User: How can a nanobody grip a surface where charged side chains mingle with exposed backbone and a few nonpolar spots? The target is a bacterial methylated-DNA--[protein]-cysteine S-methyltransferase, a DNA repair enzyme.

Target sequence: MNTQIHFGFFKSSLGLVAVAASARGVCSITLGDSAAALARDLGQRFREARLTRDDAKLRRELDAVAAFIDDPARGLDLPLDLVGTDFQRRVWRALREIPAGETLSYAEVARRIDAPKSFRAVAQACGANRIALAIPCHRVVRGDGGISGYRWGVDRKRVLLEREARS

Starting nanobody: QVQLVESGGGSVQAGGSLRLSCAASGYTISTGFVAWFRQAPGKGDERVAVILPRIGSTNYADSVKGRFTISQDNAKNTVYLQMNSLKPEDTALYYCASPGPRSGGRGKRNWGQGTQVTVSS

In silico complex, binder last:
Amino acid sequence: MNTQIHFGFFKSSLGLVAVAASARGVCSITLGDSAAALARDLGQRFREARLTRDDAKLRRELDAVAAFIDDPARGLDLPLDLVGTDFQRRVWRALREIPAGETLSYAEVARRIDAPKSFRAVAQACGANRIALAIPCHRVVRGDGGISGYRWGVDRKRVLLEREARS
Amino acid sequence: QVQLVESGGGSVQAGGSLRLSCAASGYTISTGFVAWFRQAPGKGDERVAVILPRIGSTNYADSVKGRFTISQDNAKNTVYLQMNSLKPEDTALYYCASPGPRSGGRGKRNWGQGTQVTVSS
Repeated sequence: MNTQIHFGFFKSSLGLVAVAASARGVCSITLGDSAAALARDLGQRFREARLTRDDAKLRRELDAVAAFIDDPARGLDLPLDLVGTDFQRRVWRALREIPAGETLSYAEVARRIDAPKSFRAVAQACGANRIALAIPCHRVVRGDGGISGYRWGVDRKRVLLEREARS
Repeated sequence: QVQLVESGGGSVQAGGSLRLSCAASGYTISTGFVAWFRQAPGKGDERVAVILPRIGSTNYADSVKGRFTISQDNAKNTVYLQMNSLKPEDTALYYCASPGPRSGGRGKRNWGQGTQVTVSS
């Protein structure tokens, strides 16, 4: 199948943001410091797709993500194309239910998906998240507190959580 | 379902202290943020302090830094605002906020009714 994916970039207070979408919806949101590095990462994740840069085609999505970064309490309700296992998608859907300004532990997420003994698998699914912000894995922390890792940097995770409390 | 009830307001002379309380029900304060806001007569709302306990984060408005301290008591499900070295400019209705439904910005937060603080010179 020849999946067509369009992608674009914008500069934010959290660095450079790449947004990619298929016909079914947004399939990737990533943050970093280099457009070349973000584009390479996108190509490696979607090896069998046609990738076309087209910021204009993604104007609505780019603007929505930019607005979310500046004021996360407003939410980010974009159509998503969730590519993953059934378990991964169950986890990611549960993450989308965490309100801005709240956090859950990995064990609490596991309980919400009726798999209470699977907290390690939940953590792996969080790390496999391809869609930053819209799937808010930054809202999942360790049960004993503290900010655990974040695929796009612990500093960005802290800033996001603090902004969600400011709105 | 979520209720936030403020207490501890009152009148005090400049230089004095007050401690405000925000007691929560229907929301466990340790899992998310609690913020204190104030509204002075004829002015817009100002976020004064916020605590996000799970990540060890507090933040203060520049106008109150060094004078106000936000803290929590998880056993009582209550957040406090210790206000020292009070000034007449601190006169305001003080109220607290917590996360609301999943989306919908500031208007969708849970808000308390507030407690009046009056600082006289």

Expert: Polar groups give up water on binding, so they need new partners, while nonpolar groups need a close fit. All structures and outcomes here are computed, not measured. Numbering runs sequentially along each chain, without an antibody scheme. Each round mutates the template, the best design so far.

User: What does threonine 31 to arginine do in CDR1?

Expert: Predicted affinity rises, and this becomes the template. Arg31 keeps threonine's backbone hydrogen bonds with target Thr103 and adds a salt bridge to target Glu108. That pairing probably outweighs any repulsion from the target's nearby Arg112.

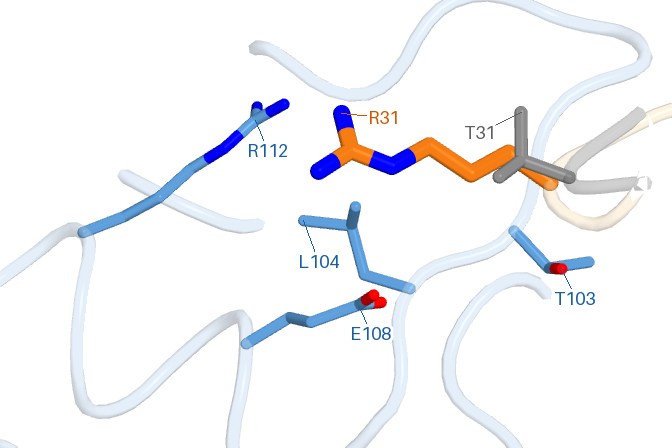
Threonine 31 to arginine near target Thr103, Glu108 and Arg112, with the old side chain gray, the new one orange and target residues blue. Throughout, dashed lines are the polar contacts of just the one model drawn; some don't hold up in repeat predictions, and the text doesn't count them.

User: And serine 57 to lysine, in CDR2?

Expert: It is predicted to impair binding severely, so serine stays. Ser57 sits against target Glu162 and hydrogen-bonds to it, whereas the lysine variant has no reliable placement. Despite the complementary charge, lysine may be too long for this close contact.

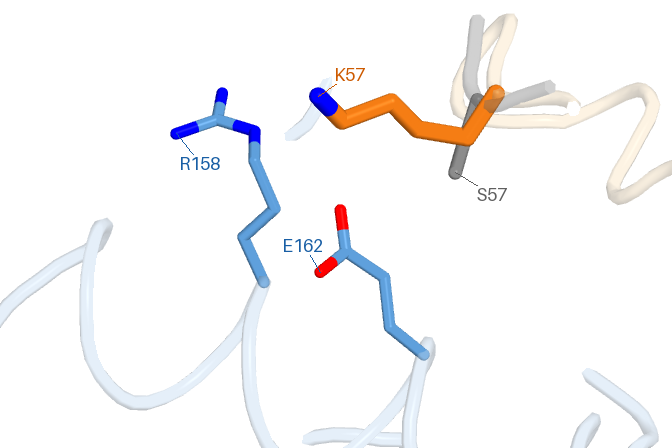
Serine 57 to lysine beside target Arg158 and Glu162.

User: What about isoleucine 29 to leucine in CDR1 with arginine 109 to lysine in CDR3?

Expert: The predicted effect is positive, and both join the template. Neither residue at 29 touches the target consistently, and Lys109 hydrogen-bonds to target Ser167's backbone just as arginine does. Elsewhere, binder Tyr27 gains a hydrogen bond to target Glu102, and binder Arg47's charge no longer lies close to target Arg166. Those shifts may help, but neither mutation can be credited alone.

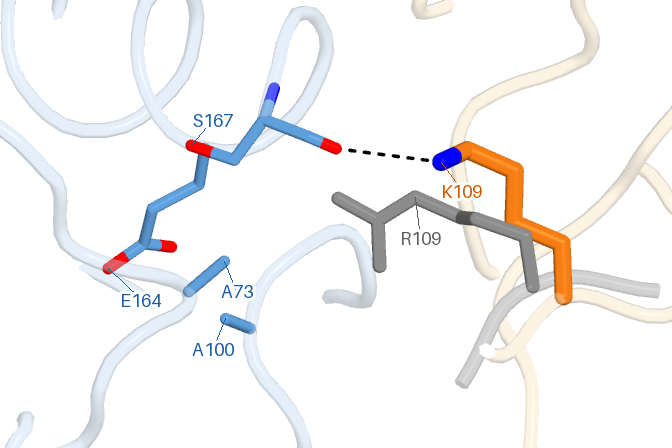
Arginine 109 to lysine with target Ala73, Ala100, Glu164 and Ser167.

User: How does arginine 31 to tyrosine compare?

Expert: Predicted affinity falls, and arginine remains. In this template Arg31 forms its salt bridge with target Glu102. Tyrosine loses that and keeps only part of the hydrogen bonding to target Thr103. Binder Tyr27 also stops resting on Glu102, and the unfavorable arginine pairing at binder position 47 returns. Since arginine outperforms both threonine and tyrosine, positive charge seems useful here.

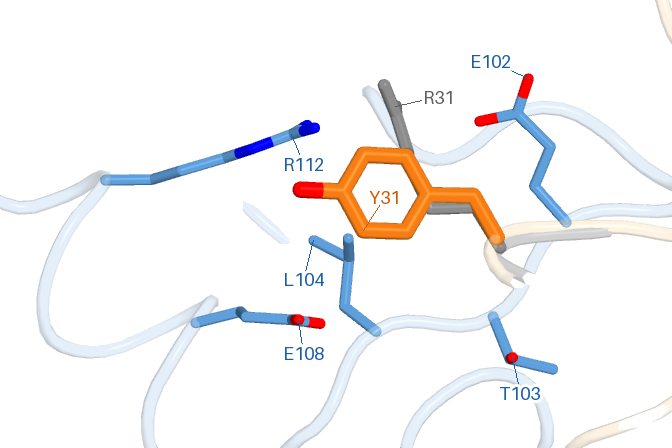
Arginine 31 to tyrosine among target Glu102, Thr103, Glu108 and Arg112.

User: What happens with phenylalanine 33 to leucine, also in CDR1?

Expert: It is predicted to be highly damaging and is dropped. Phe33 lies against target Gly101 and Ala165, with a backbone hydrogen bond to Gly101. Its flat ring plausibly suits these small residues, but the leucine complex is too uncertain to show what changes.

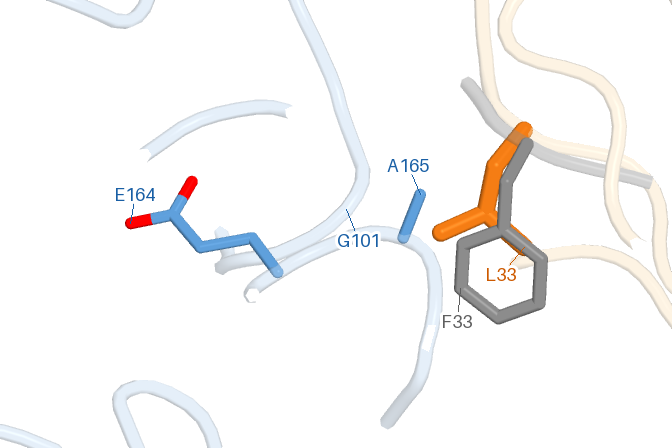
Phenylalanine 33 to leucine near target Gly101, Glu164 and Ala165.

User: And proline 99 to tyrosine, in CDR3?

Expert: Predicted affinity falls sharply, so the template keeps proline. Binder Pro99 nestles against target Gly101 and Glu102, while tyrosine yields no dependable binding arrangement. Proline's compact ring and constrained backbone may both matter.

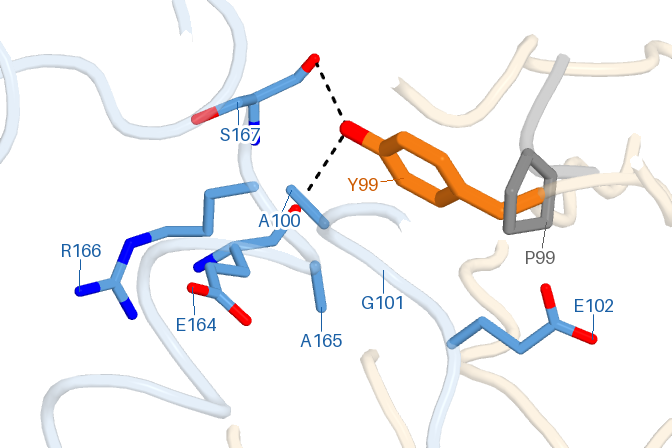
Proline 99 to tyrosine beside target Ala100 to Glu102 and Glu164 to Ser167.

User: Next door, what does glycine 100 to aspartate do?

Expert: It is predicted to be advantageous and is carried forward. Glycine makes no lasting contact and aspartate only grazes target Pro99, but the rest of CDR3 changes partners. Binder Gly105 gains backbone hydrogen bonds to target Arg96 and Arg139, and binder Arg106 gains one to target Ala100. Meanwhile, binder Arg102 loses its bonds to target Arg96 and Glu97, and Arg106 its salt bridge to target Asp71. Replacing a flexible glycine may favor a loop shape that fits better.

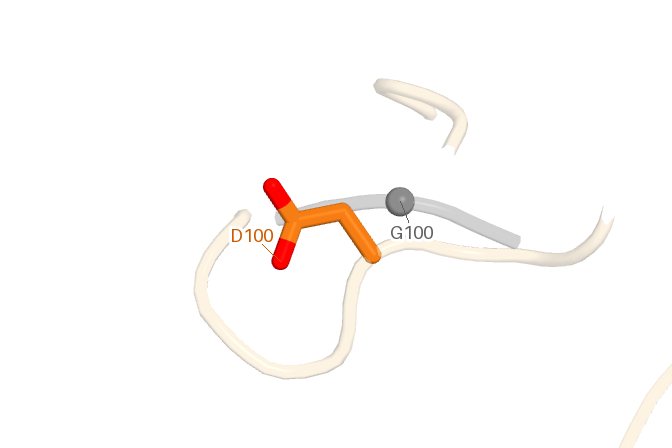
Glycine 100 to aspartate, with no target residue near enough to draw.

User: What about threonine 28 to aspartate, in CDR1?

Expert: It is predicted to be tolerated, with essentially no change, so the template stands. Neither residue engages the target steadily, which presumably leaves the added charge without a partner.

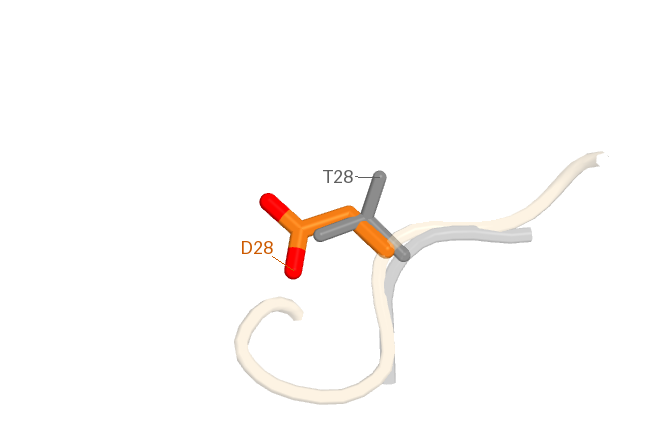
Threonine 28 to aspartate, with no target residue within drawing range.

User: How about leucine 52 to aspartate in CDR2 with glycine 107 to threonine in CDR3?

Expert: The predicted effect is strongly negative, and neither is kept. In the template, Leu52 leans on target Leu161, and Gly107 pairs backbone to backbone with target Ala73. The variant has no trustworthy docked structure. A carboxylate against leucine could be costly, as could a branched side chain in the loop, but their effects cannot be separated.

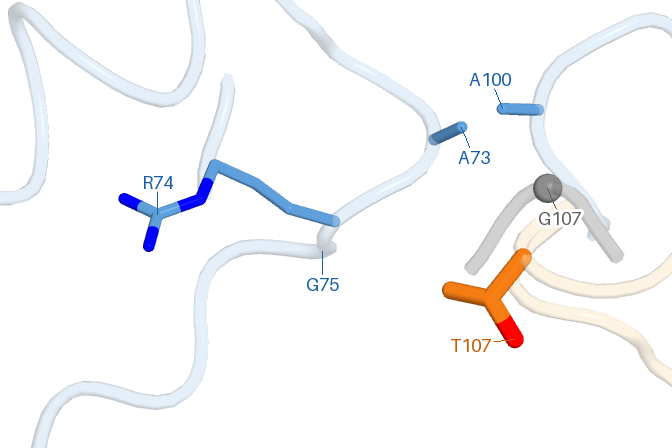
Glycine 107 to threonine, overlaid on the earlier design's pose, near target Ala73, Arg74, Gly75 and Ala100.

User: What does glycine 105 to histidine do in CDR3?

Expert: It is predicted to impair binding and is set aside. Histidine touches target Gly75 and hydrogen-bonds to target Asp77, but gives up glycine's backbone bonds to target Arg96 and Arg139. Binder Val50 also loses contact with target Ala165. The new contacts apparently do not repay the old.

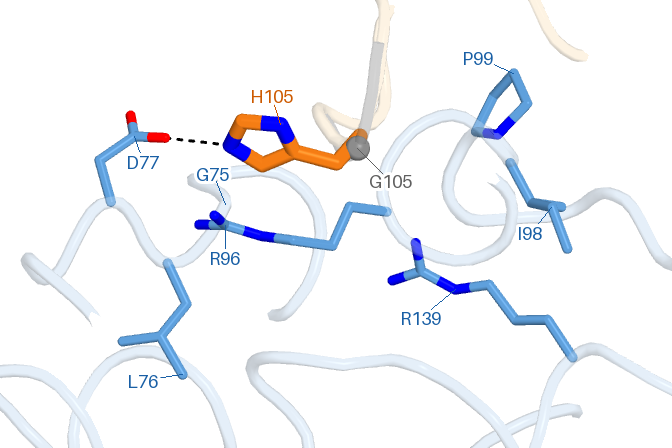
Glycine 105 to histidine among target Gly75, Asp77, Arg96 and Arg139.

User: And glycine 105 to arginine?

Expert: Predicted affinity falls steeply, so glycine stays. Arginine forms a salt bridge with target Asp77 but presses against the like-charged target Arg96. Glycine's backbone bonds vanish again, along with the one between binder Arg106 and target Ala100. Both replacements suggest that lacking a side chain lets this backbone approach closely.

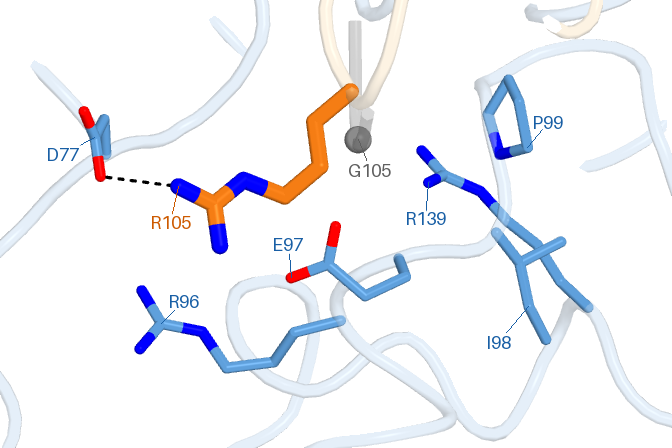
Glycine 105 to arginine near target Asp77, Arg96 and Arg139.

User: Back in CDR2, what about isoleucine 55 to threonine?

Expert: It is predicted to be severely damaging, and isoleucine remains. Ile55 fits against target Ile147 and Leu161, while its backbone hydrogen-bonds to target Arg158. With threonine, no convincing complex emerges. A smaller, polar side chain probably covers this hydrophobic patch poorly.

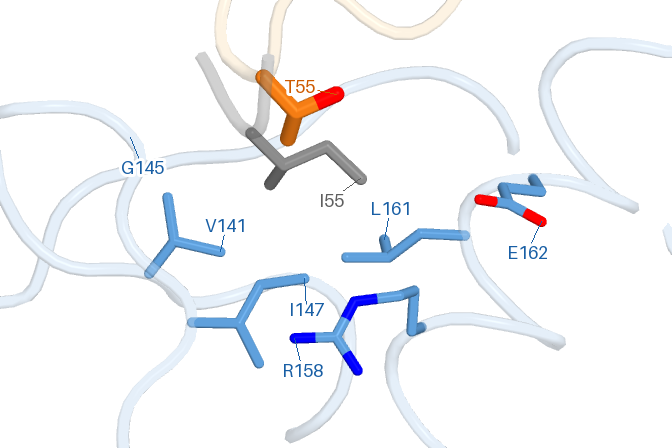
Isoleucine 55 to threonine beside target Ile147, Arg158 and Leu161.

User: What comes of glycine 56 to arginine in CDR2 with glycine 104 to arginine in CDR3?

Expert: The pair is predicted to improve binding and enters the template. Position 56 goes from no stable contact to brushing target Asp144 and Gly145. Gly104 only skims target Arg96 through Pro99, whereas Arg104 lies along target Glu97 and forms a salt bridge with it. Binder Gly105 also shifts its backbone pairing from Arg96 to Glu97. The salt bridge is a plausible contributor, though neither mutation is tested alone.

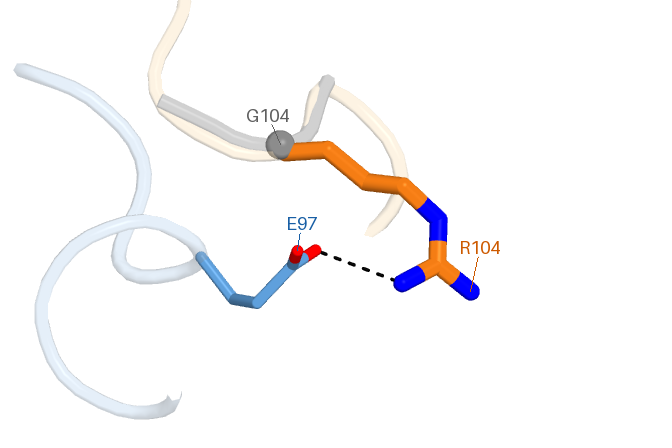
Glycine 104 to arginine beside target Glu97.

User: And leucine 52 to isoleucine with arginine 104 back to glycine?

Expert: The predicted effect is heavily negative, so both are discarded. Ile52 contacts target Glu162 and Ala165 instead of Leu161, and binder Val50 loses Ala165. Gly104 gives up the salt bridge to target Glu97, and binder Gly105 loses its bonds to Glu97 and target Arg139. Both loops change, so either mutation could be responsible.

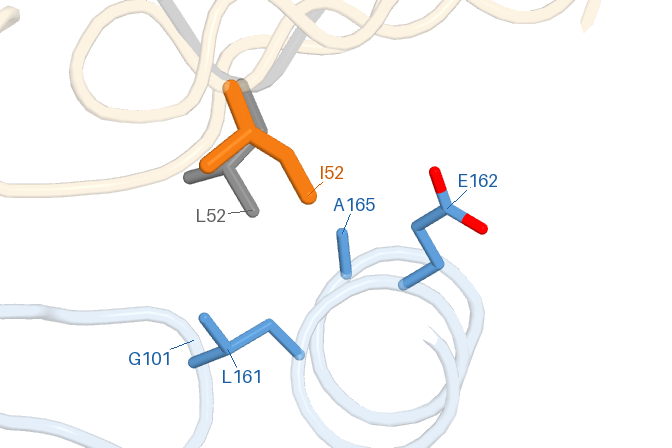
Leucine 52 to isoleucine among target Gly101, Leu161, Glu162 and Ala165.

User: What about phenylalanine 33 to alanine with proline 99 to phenylalanine?

Expert: Predicted affinity falls, and the template is unchanged. Ala33 keeps the backbone bond to target Gly101 and still touches target Ala165, while Phe99 still touches target Glu102, but neither now packs against Gly101. Binder Leu52 gains contact with Ala165, yet Tyr27 loses Glu102 and Gly105 loses target Arg139. Unlike the earlier single mutations at these positions, this pair retains a defined pose, perhaps because shrinking one side chain makes room for the other.

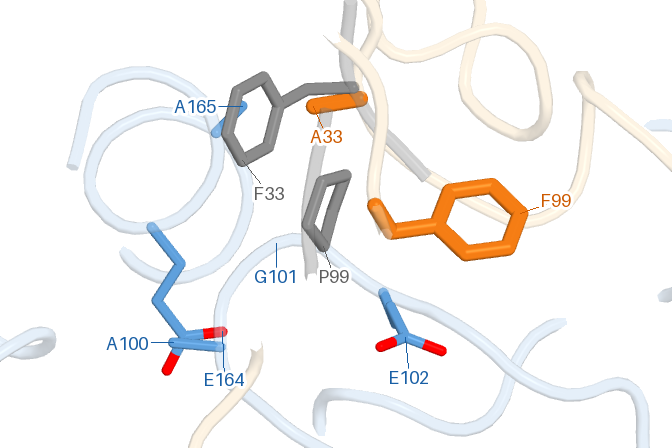
Phenylalanine 33 to alanine and proline 99 to phenylalanine near target Gly101, Glu102 and Ala165.

User: Which design is best overall?

Expert: The one from round 13, carrying Leu29, Arg31, Arg56, Asp100, Arg104 and Lys109. Its predicted binding is far better than the starting design's, and its interface is modelled with confidence.

Final sequence: QVQLVESGGGSVQAGGSLRLSCAASGYTLSRGFVAWFRQAPGKGDERVAVILPRIRSTNYADSVKGRFTISQDNAKNTVYLQMNSLKPEDTALYYCASPDPRSRGRGKKNWGQGTQVTVSS

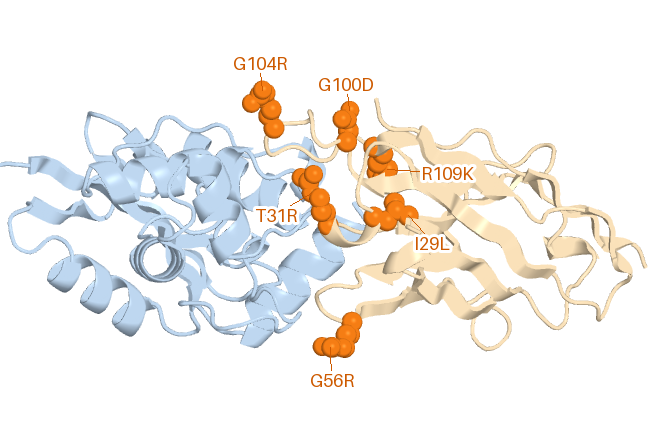
The final complex, with the target pale blue, the binder pale orange and side chains that differ from the start as orange spheres.

User: So what does this target want from a binder?

Expert: The predictions favor a closely fitted nonpolar center: binder Phe33 and Pro99 over target Gly101, and binder Leu52 and Ile55 on the patch around target Leu161. Around it, they favor binder arginines at 31, 54 and 104, facing target Glu102, Glu108 and Glu97 respectively, and a small hydrogen-bonding serine at 57. In CDR3, they favor Asp100, probably for loop shape, and Gly105, whose backbone bonds to the target.

They disfavor polar replacements on the hydrophobic patch, reshaping the side chains at 33 and 99, and bulky residues at 57 or 105, even when an opposite charge lies within reach.